Fitting a nanobody to a bacterial HTH HARE-type domain

How does a binder grip a surface that is both oily and positively charged? This site on a bacterial HTH HARE-type domain-containing protein sets exposed leucine and valine side chains beside several arginines. Hydrocarbon favors a snug cover, while arginine needs polar partners to replace the water it gives up.

The target sequence: MSEEISRDVILDVLEAMLSSGLRAVREAKRAAGTAPLRRRSPRKKSNIKLVEDILKAANQPLHVNDIIARAETDYGVQLRRESIVSALTKKVLERKVFRRTGRNEFALLEAEEK

The starting nanobody (VHH): QVQLQESGGGLVQAGGSLRLSCAASGTLSDDYISGWYRQAPGKQREWVAGIDEGGITAYADFVKGRFTISRDNAKNTVFLQMNSLKPEDTAVYYCNREEFSGGKTRDPWGKGTQVTVSS

The two are predicted to dock like this:
């Protein structure tokens, strides 16, 4: 009975269990998040701030369709595609907040490291 | 590597027009965004206008319809047509170009081109 084989099996089981648990937690958070809970922020608006938060949470570039989907799923906000593409593109062109990583793909603008 | 050259600046009376050019050379693609910025003495560099890879444009509020950004990809050149110029438009104008299909993000500020608007 090899310890190496036993360890691999144990790790696979743990990975499956953690993945299932994470999915269940995410489902519970989505349900609670769609429950009328929270004001998302004491500040009014900003669809730009919402997208910034989405991209921070994703920690990777996202296509605008994915951004819109996450806004609805995770925040209960419906973004209009043409309005949000226009707003994001303007920020990208101004070199503020966001950068363009591909056609209709956006990421956070990298902070200067110094 | 991409190199940019601004040109077209000069001295002009208020109400006049200038057309700035930003010629790009090197290994280029059409998957880029580009913009014009300006910096007056003692002030921070500020964004003026931008154009994305699909031709969508945006302008700073102070432009108020006086400037038009455009491009000619056959010539690898981005333009800024400036009409109805005012003395407060006096600045050094810089362009940039960011190609995202090549994986590079760089902030290449050249020497710029001086625009001086006399009253």
């Amino acid at each position: 009975m090899s310890e190496e084989i036993s360890r691999d099996v144990i790790l696979d089981v743990l990975e499956a269990m953690l993945s299932s648990g994470l999915r269940a937690v995410r489902e519970a958070k989505r349900a609670a998040g769609t429950a009328p809970l929270r004001r998302r922020s004491p500040r009014k608006k900003s669809n730009i701030k919402l997208v910034e938060d989405i991209l921070k949470a994703a920690n990777q570039p996202l296509h605008v369709n994915d951004i819109i989907a996450r806004a609805e799923t995770d925040y209960g906000v419906q973004l209009r595609r043409e309005s949000i593409v226009s707003a994001l593109t303007k920020k990208v062109l101004e070199r503020k907040v966001f950068r363009r990583t591909g056609r209709n793909e956006f990421a956070l603008l990298e902070a200067e490291e110094k | 590597q991409v190199q940019l050259q601004e040109s077209g600046g000069g001295l002009v009376q208020a109400g006049g027009s200038l057309r700035l050019s930003c010629a790009a050379s090197g290994t280029l693609s059409d998957d880029y965004i580009s913009g014009w910025y300006r910096q007056a003495p003692g002030k921070q560099r500020e964004w003026v206008a931008g154009i994305d890879e699909g031709g969508i444009t945006a302008y700073a509020d102070f432009v108020k319809g006086r400037f038009t950004i455009s491009r000619d990809n056959a010539k690898n050149t981005v333009f800024l047509q400036m009409n109805s110029l005012k003395p407060e438009d006096t600045a050094v104008y810089y362009c940039n170009r960011e190609e995202f299909s090549g994986g590079k993000t760089r902030d290449p500020w050249g020497k710029g081109t001086q625009v001086t608007v006399s009253s």

Numbering runs sequentially along each chain and follows no antibody scheme. All structures and effects on binding are computed, and none has been tested experimentally.

At the start, binder Ile33, Tyr37 and Trp47 gather around Leu93 on a target helix, while binder Asp31, Asp52, Glu53 and Glu98 pair with target arginines. Each trial makes one or more swaps in the baseline, the best design so far.

1. How does Ile33Pro, in CDR1, alter the interaction with the target? The predicted interaction is diminished. Proline still rests against target Leu93, as isoleucine does, but the binder shifts its position. Its ring restricts the backbone and offers less reach, either of which could disturb the fit. Ile33 stays.

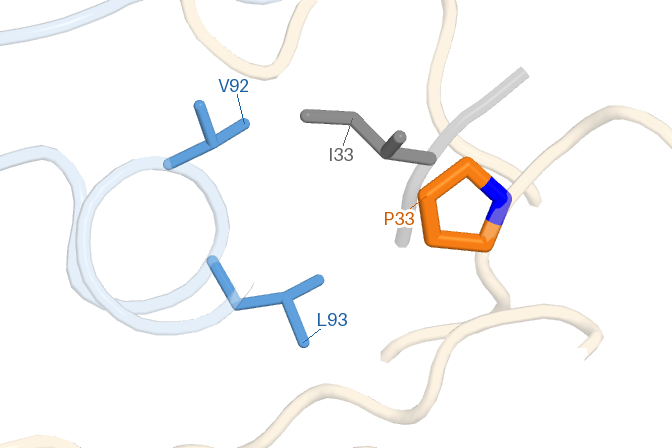
Ile33Pro beside target Val92 and Leu93, with the old side chain in gray, the new one in orange and target residues in blue. In every panel, a dashed line is a polar contact in that particular model; the description keeps to bonds found in a majority of the models.

2. Does the Gly50Leu variant bind more tightly than the baseline? No, it is predicted to bind about as tightly. This CDR2 glycine only grazes target Leu93, whereas leucine lies against both Leu93 and Arg95. Binder Asp30 and Asp31 add polar contacts with target Arg103, but binder Trp47 trades its packing on Leu93 for Arg95. The leucine may largely take over a job already being done, and it is not kept.

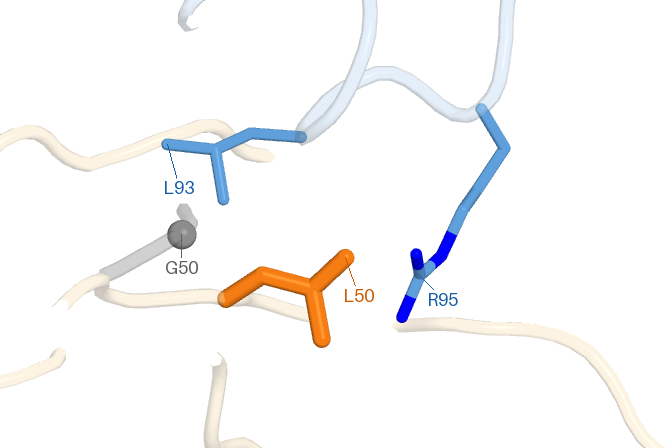
Gly50Leu beside target Leu93 and Arg95.

3. Is Gly50His together with Asn96Tyr better, worse or a tie? Far worse, by prediction. The original residues, in CDR2 and CDR3, just brush target Leu93 and Arg95, respectively. With both replaced by rings, the binder cannot be placed reliably, so there are no new contacts to read. Crowding is plausible, but neither swap can be singled out. Both are dropped.

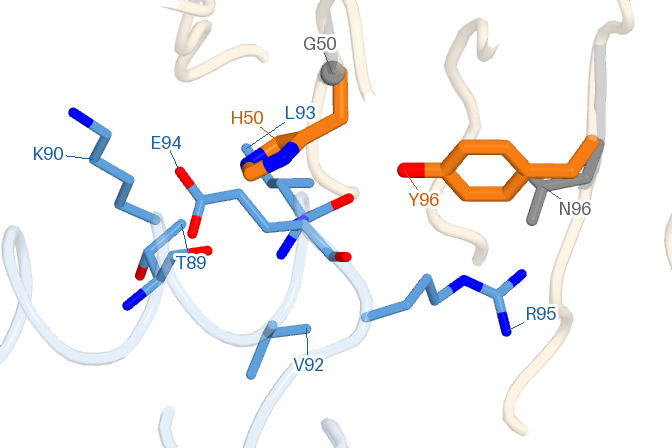
Gly50His and Asn96Tyr laid onto the earlier design's pose, near target Leu93, Glu94 and Arg95.

4. Could Gly50Leu with Arg106Phe boost binding? No, the pair is expected to reduce it. Leu50 again meets target Leu93 while binder Trp47 loses that packing, and CDR1 gains polar contacts with target Arg100 and Arg103. Binder position 106, in CDR3, has no lasting contact before or after. Since Gly50Leu alone ties, the loss points to adding Arg106Phe, though the contacts do not explain why. The baseline stands.

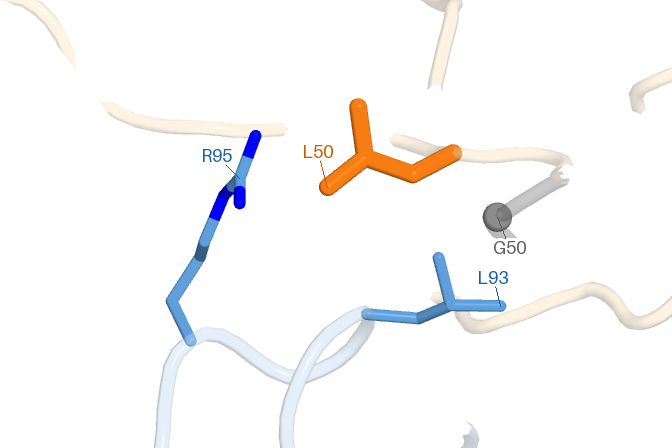
Gly50Leu with target Leu93 and Arg95.

5. What does Phe100Asn do to the interaction? It leaves the modeled interaction about the same. The binder's CDR3 phenylalanine leans on target Arg100 and Gly102, and the smaller asparagine retains only the arginine. The ring therefore seems dispensable in this design, but with nothing gained, Phe100 remains.

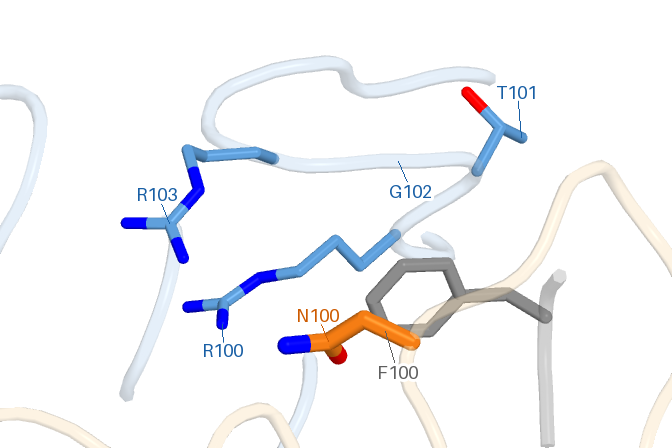
Phe100Asn beside target Arg100, Thr101, Gly102 and Arg103.

6. Does Glu53Asp give tighter binding than the baseline? Yes, far tighter in the prediction. In CDR2, glutamate forms a salt bridge with target Arg100 but merely lies against Arg103. Aspartate, one carbon shorter, bridges to both, and binder Asp31 gains a hydrogen bond to the Arg103 backbone. In this version of the loop, the shorter acid seems to give Arg103 a useful charge partner. Asp53 enters the baseline.

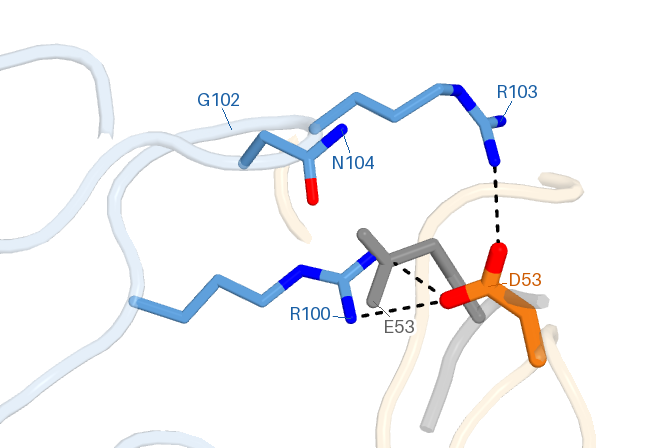
Glu53Asp among target Arg100, Gly102, Arg103 and Asn104.

7. Better, worse or a tie: where does Gly54Asp with Glu98Tyr land? Its predicted binding is better. In CDR2, Gly54 has no stable partner, while Asp54 forms a salt bridge with target Arg103 and a hydrogen bond with Asn104. In CDR3, Tyr98 gives up glutamate's bridge to target Arg95, instead packing against Val92, Arg95 and Arg100 and hydrogen bonding to the Arg100 backbone. The binder shifts, bringing its Ile56 onto target Val85, while its Asp31 loses links to Arg100 and the Arg103 backbone. Either swap could be responsible, and both are carried forward.

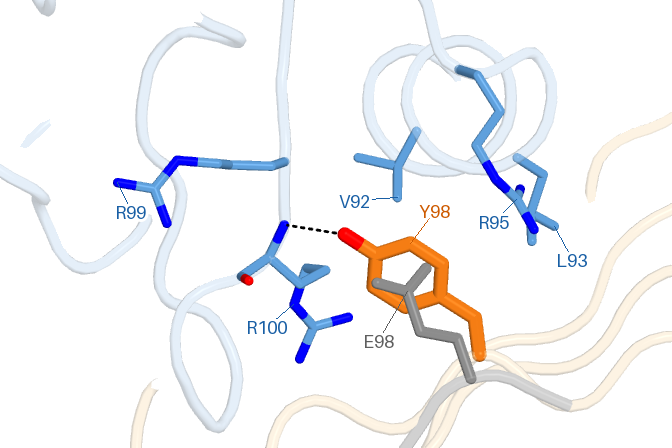
Glu98Tyr near target Val92, Arg95 and Arg100, with the old binder laid onto the new pose.

8. Could Asp54Gly with Tyr98Gln strengthen binding? No, computed binding weakens. Glycine gives up the links to target Arg103 and Asn104. Glutamine still touches target Arg95 but lacks tyrosine's hold on Val92 and Arg100. New salt bridges from binder Asp30 and Asp31 apparently cannot compensate. The cost cannot be divided between the swaps, and Asp54 and Tyr98 both stay.

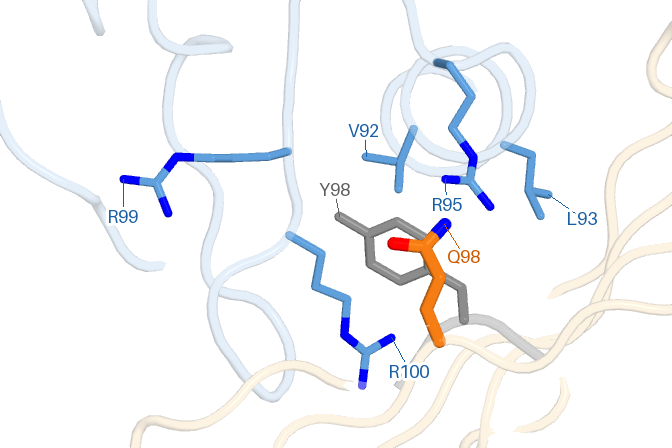
Tyr98Gln near target Val92, Arg95 and Arg100.

9. How does Asn96Tyr alone change the interaction? The predicted interaction is greatly diminished. In the current baseline, binder Asn96 hydrogen bonds to target Arg95. With tyrosine there, no dependable bound arrangement emerges. A likely reading is that a small amide fits beside the arginine where a large ring does not. Asn96 is retained.

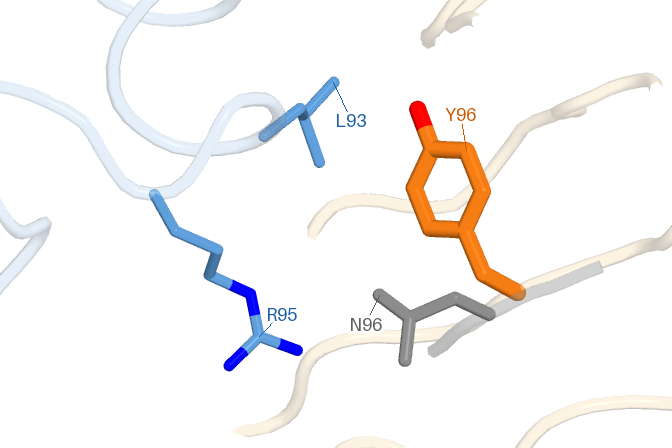
Asn96Tyr near target Leu93 and Arg95.

10. Does a variant with Ile33Leu and Thr57Ser hold the target more tightly? No, its modeled grip is about equal. Leu33 keeps isoleucine's contacts with target Val92, Leu93 and Arg100 and adds Thr89, while binder Phe100 loses touch with target Gly102. In CDR2, position 57 hydrogen bonds to target Ser86 through its own backbone, which probably explains why serine can stand in. Neither swap is adopted.

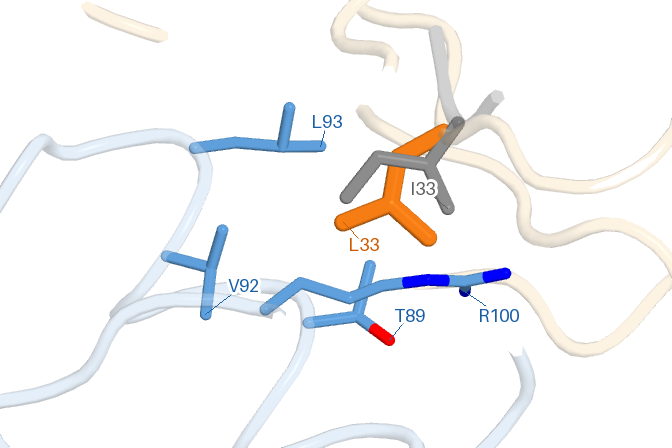
Ile33Leu among target Thr89, Val92, Leu93 and Arg100.

11. Is Ile33Leu by itself better, worse or a tie? A predicted tie. Leucine again extends the packing to target Thr89, but binder Asp53 loses its bridge to target Arg103, and binder Phe100 leaves Gly102. These equally sized hydrocarbon side chains appear to fill the spot about equally well. The baseline keeps Ile33.

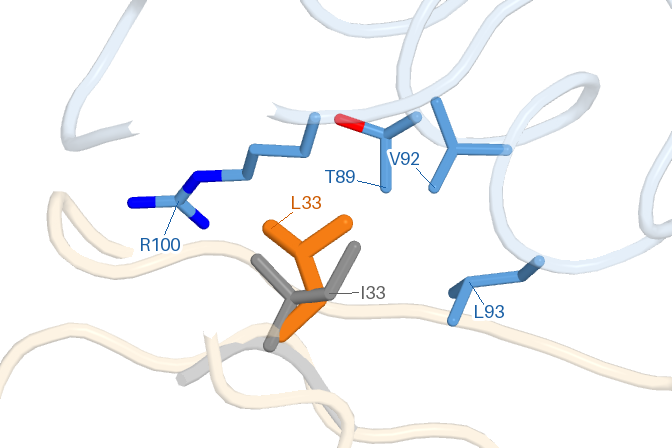
Ile33Leu beside target Thr89, Val92, Leu93 and Arg100.

12. Could Ile33Phe improve the binder's hold? No, it is expected to weaken it sharply. The ring keeps isoleucine's partners and also reaches target Thr89 and Phe106, while binder Asp61 gains a salt bridge with target Lys90. Those additions do not explain the loss. Perhaps the broad, rigid ring fits only with strain, since touching more residues need not mean fitting them well. The swap is dropped.

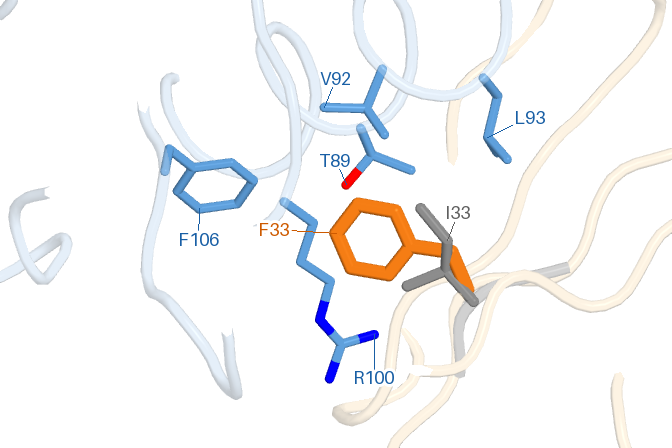
Ile33Phe among target Thr89, Val92, Leu93, Arg100 and Phe106.

13. What effect does Thr105Ile have on the interaction? The computed interaction is essentially unaltered. This CDR3 threonine only skims target Arg100, and isoleucine finds no consistent partner. A more hydrophobic side chain presumably offers little without a surface to bury against. Thr105 stays.

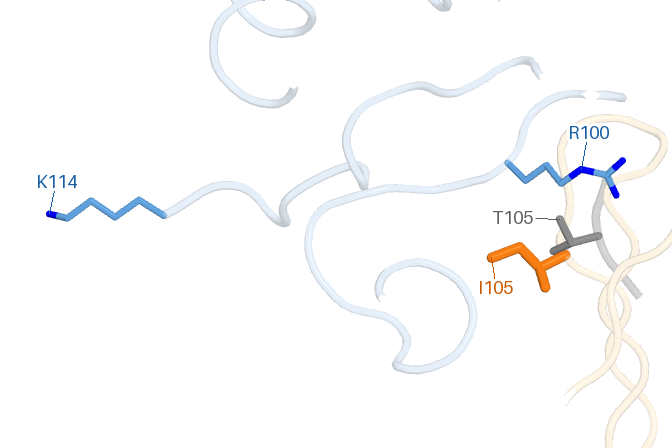
Thr105Ile with target Arg100 and Lys114.

14. Does Gly35Tyr with Phe100Asn bind more tightly than the baseline? No, it is predicted to bind far less tightly. Gly35, in CDR1, hardly meets target Leu93, whereas tyrosine presses on Leu93 and Arg95 and hydrogen bonds to the Val92 backbone. The binder moves, its Ile33 leaving Val92 and its Tyr37 losing the Leu93 backbone. Asn100 again keeps target Arg100 and loses Gly102. Phe100Asn ties on an earlier baseline, so suspicion falls on tyrosine's bulk, though this trial does not isolate it. Both swaps are discarded.

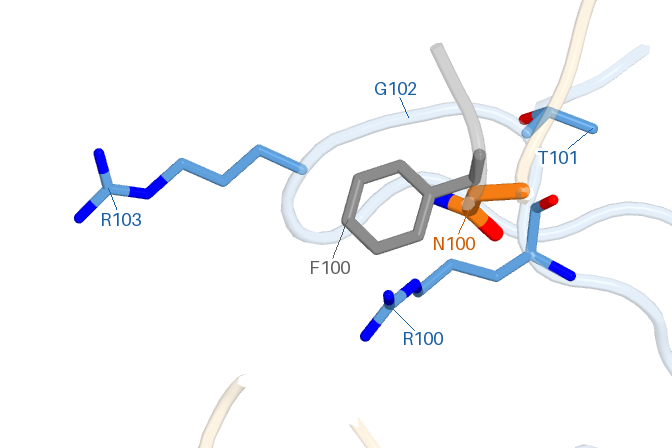
Phe100Asn near target Arg100, Thr101, Gly102 and Arg103.

15. Does Gly35Met come out better, worse or tied? Far worse, as modeled. Where glycine sits lightly beside target Leu93, methionine leaves the binder without a trustworthy placement. Together with the previous trial, this suggests that the space over binder Gly35 lets the target helix approach, and that even a flexible side chain of this size obstructs it. Glycine remains.

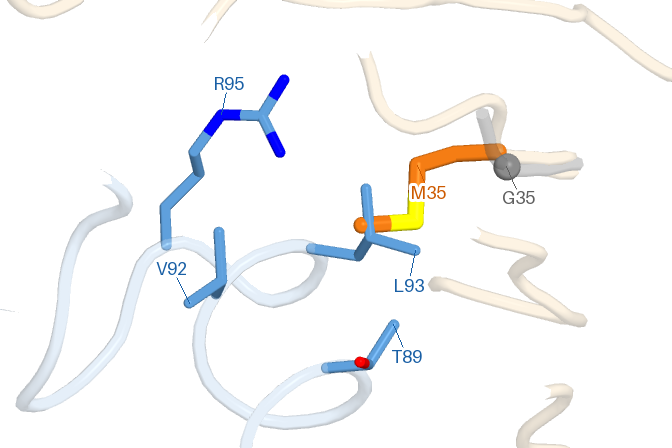
Gly35Met laid onto the earlier design's pose, near target Thr89, Val92, Leu93 and Arg95.

16. Could Asp53Glu boost binding? Yes, it is predicted to. Glutamate keeps the salt bridge to target Arg100, exchanges the bridge to Arg103 for packing, and reaches the Asn104 backbone with a hydrogen bond. Binder Phe100 also settles against Arg103. This reverses trial 6, but in new surroundings: with binder Asp54 now pairing with Arg103, the longer acid may be free to use its reach. Glu53 is kept.

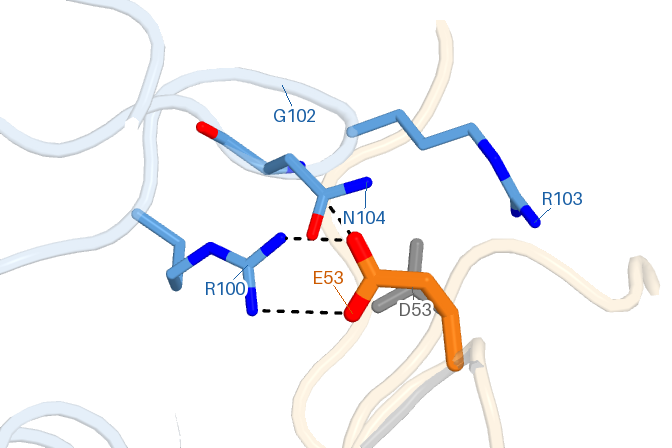
Asp53Glu near target Arg100, Arg103 and Asn104, with the old binder laid onto the new pose.

The best design overall comes from trial 16 and differs from the start only by Gly54Asp and Glu98Tyr. Its predicted binding is far better than the starting nanobody's, and its interface is modeled with confidence.

The final sequence: QVQLQESGGGLVQAGGSLRLSCAASGTLSDDYISGWYRQAPGKQREWVAGIDEDGITAYADFVKGRFTISRDNAKNTVFLQMNSLKPEDTAVYYCNRYEFSGGKTRDPWGKGTQVTVSS

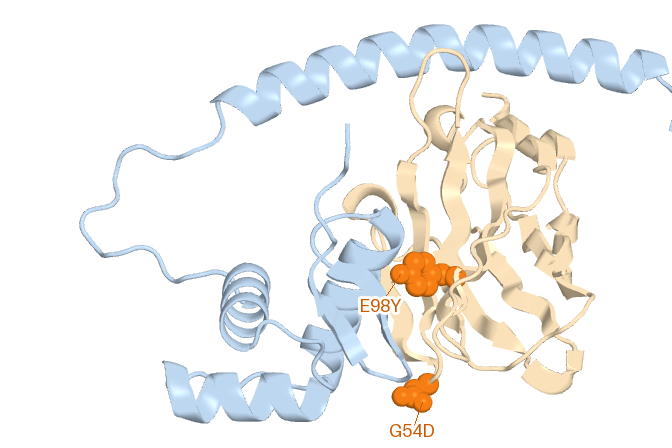
The whole final complex, with the target in pale blue, the binder in pale orange and the side chains changed by Gly54Asp and Glu98Tyr as orange spheres.

So what does this target want? Around target Arg100, Arg103 and Asn104, the predictions favor acids at binder positions 31, 53 and 54. Choose their lengths in context: aspartate is preferred at 53 alongside Gly54 and Glu98, and glutamate alongside Asp54 and Tyr98. That tyrosine offers a ring for target Val92 and the nearby arginines, plus a hydrogen bond to the target backbone, while binder Tyr37, Asn96 and Asp107 supply polar partners for target Arg95.

Along the target helix, the favored design places a medium-sized hydrocarbon at binder position 33, either isoleucine or leucine, with Tyr37 and Trp47 also covering target Leu93. Binder Ile56, Ala58 and the backbone of residue 57 extend the contact around target Ser86.

The predictions argue against proline or phenylalanine at binder position 33, bulk at 35, tyrosine at 96 and probably phenylalanine at 106. Leucine at 50, asparagine at 100 and isoleucine at 105 bring no computed gain. Overall, they favor well-placed acids facing the arginines and a hydrophobic cover that leaves room for the helix.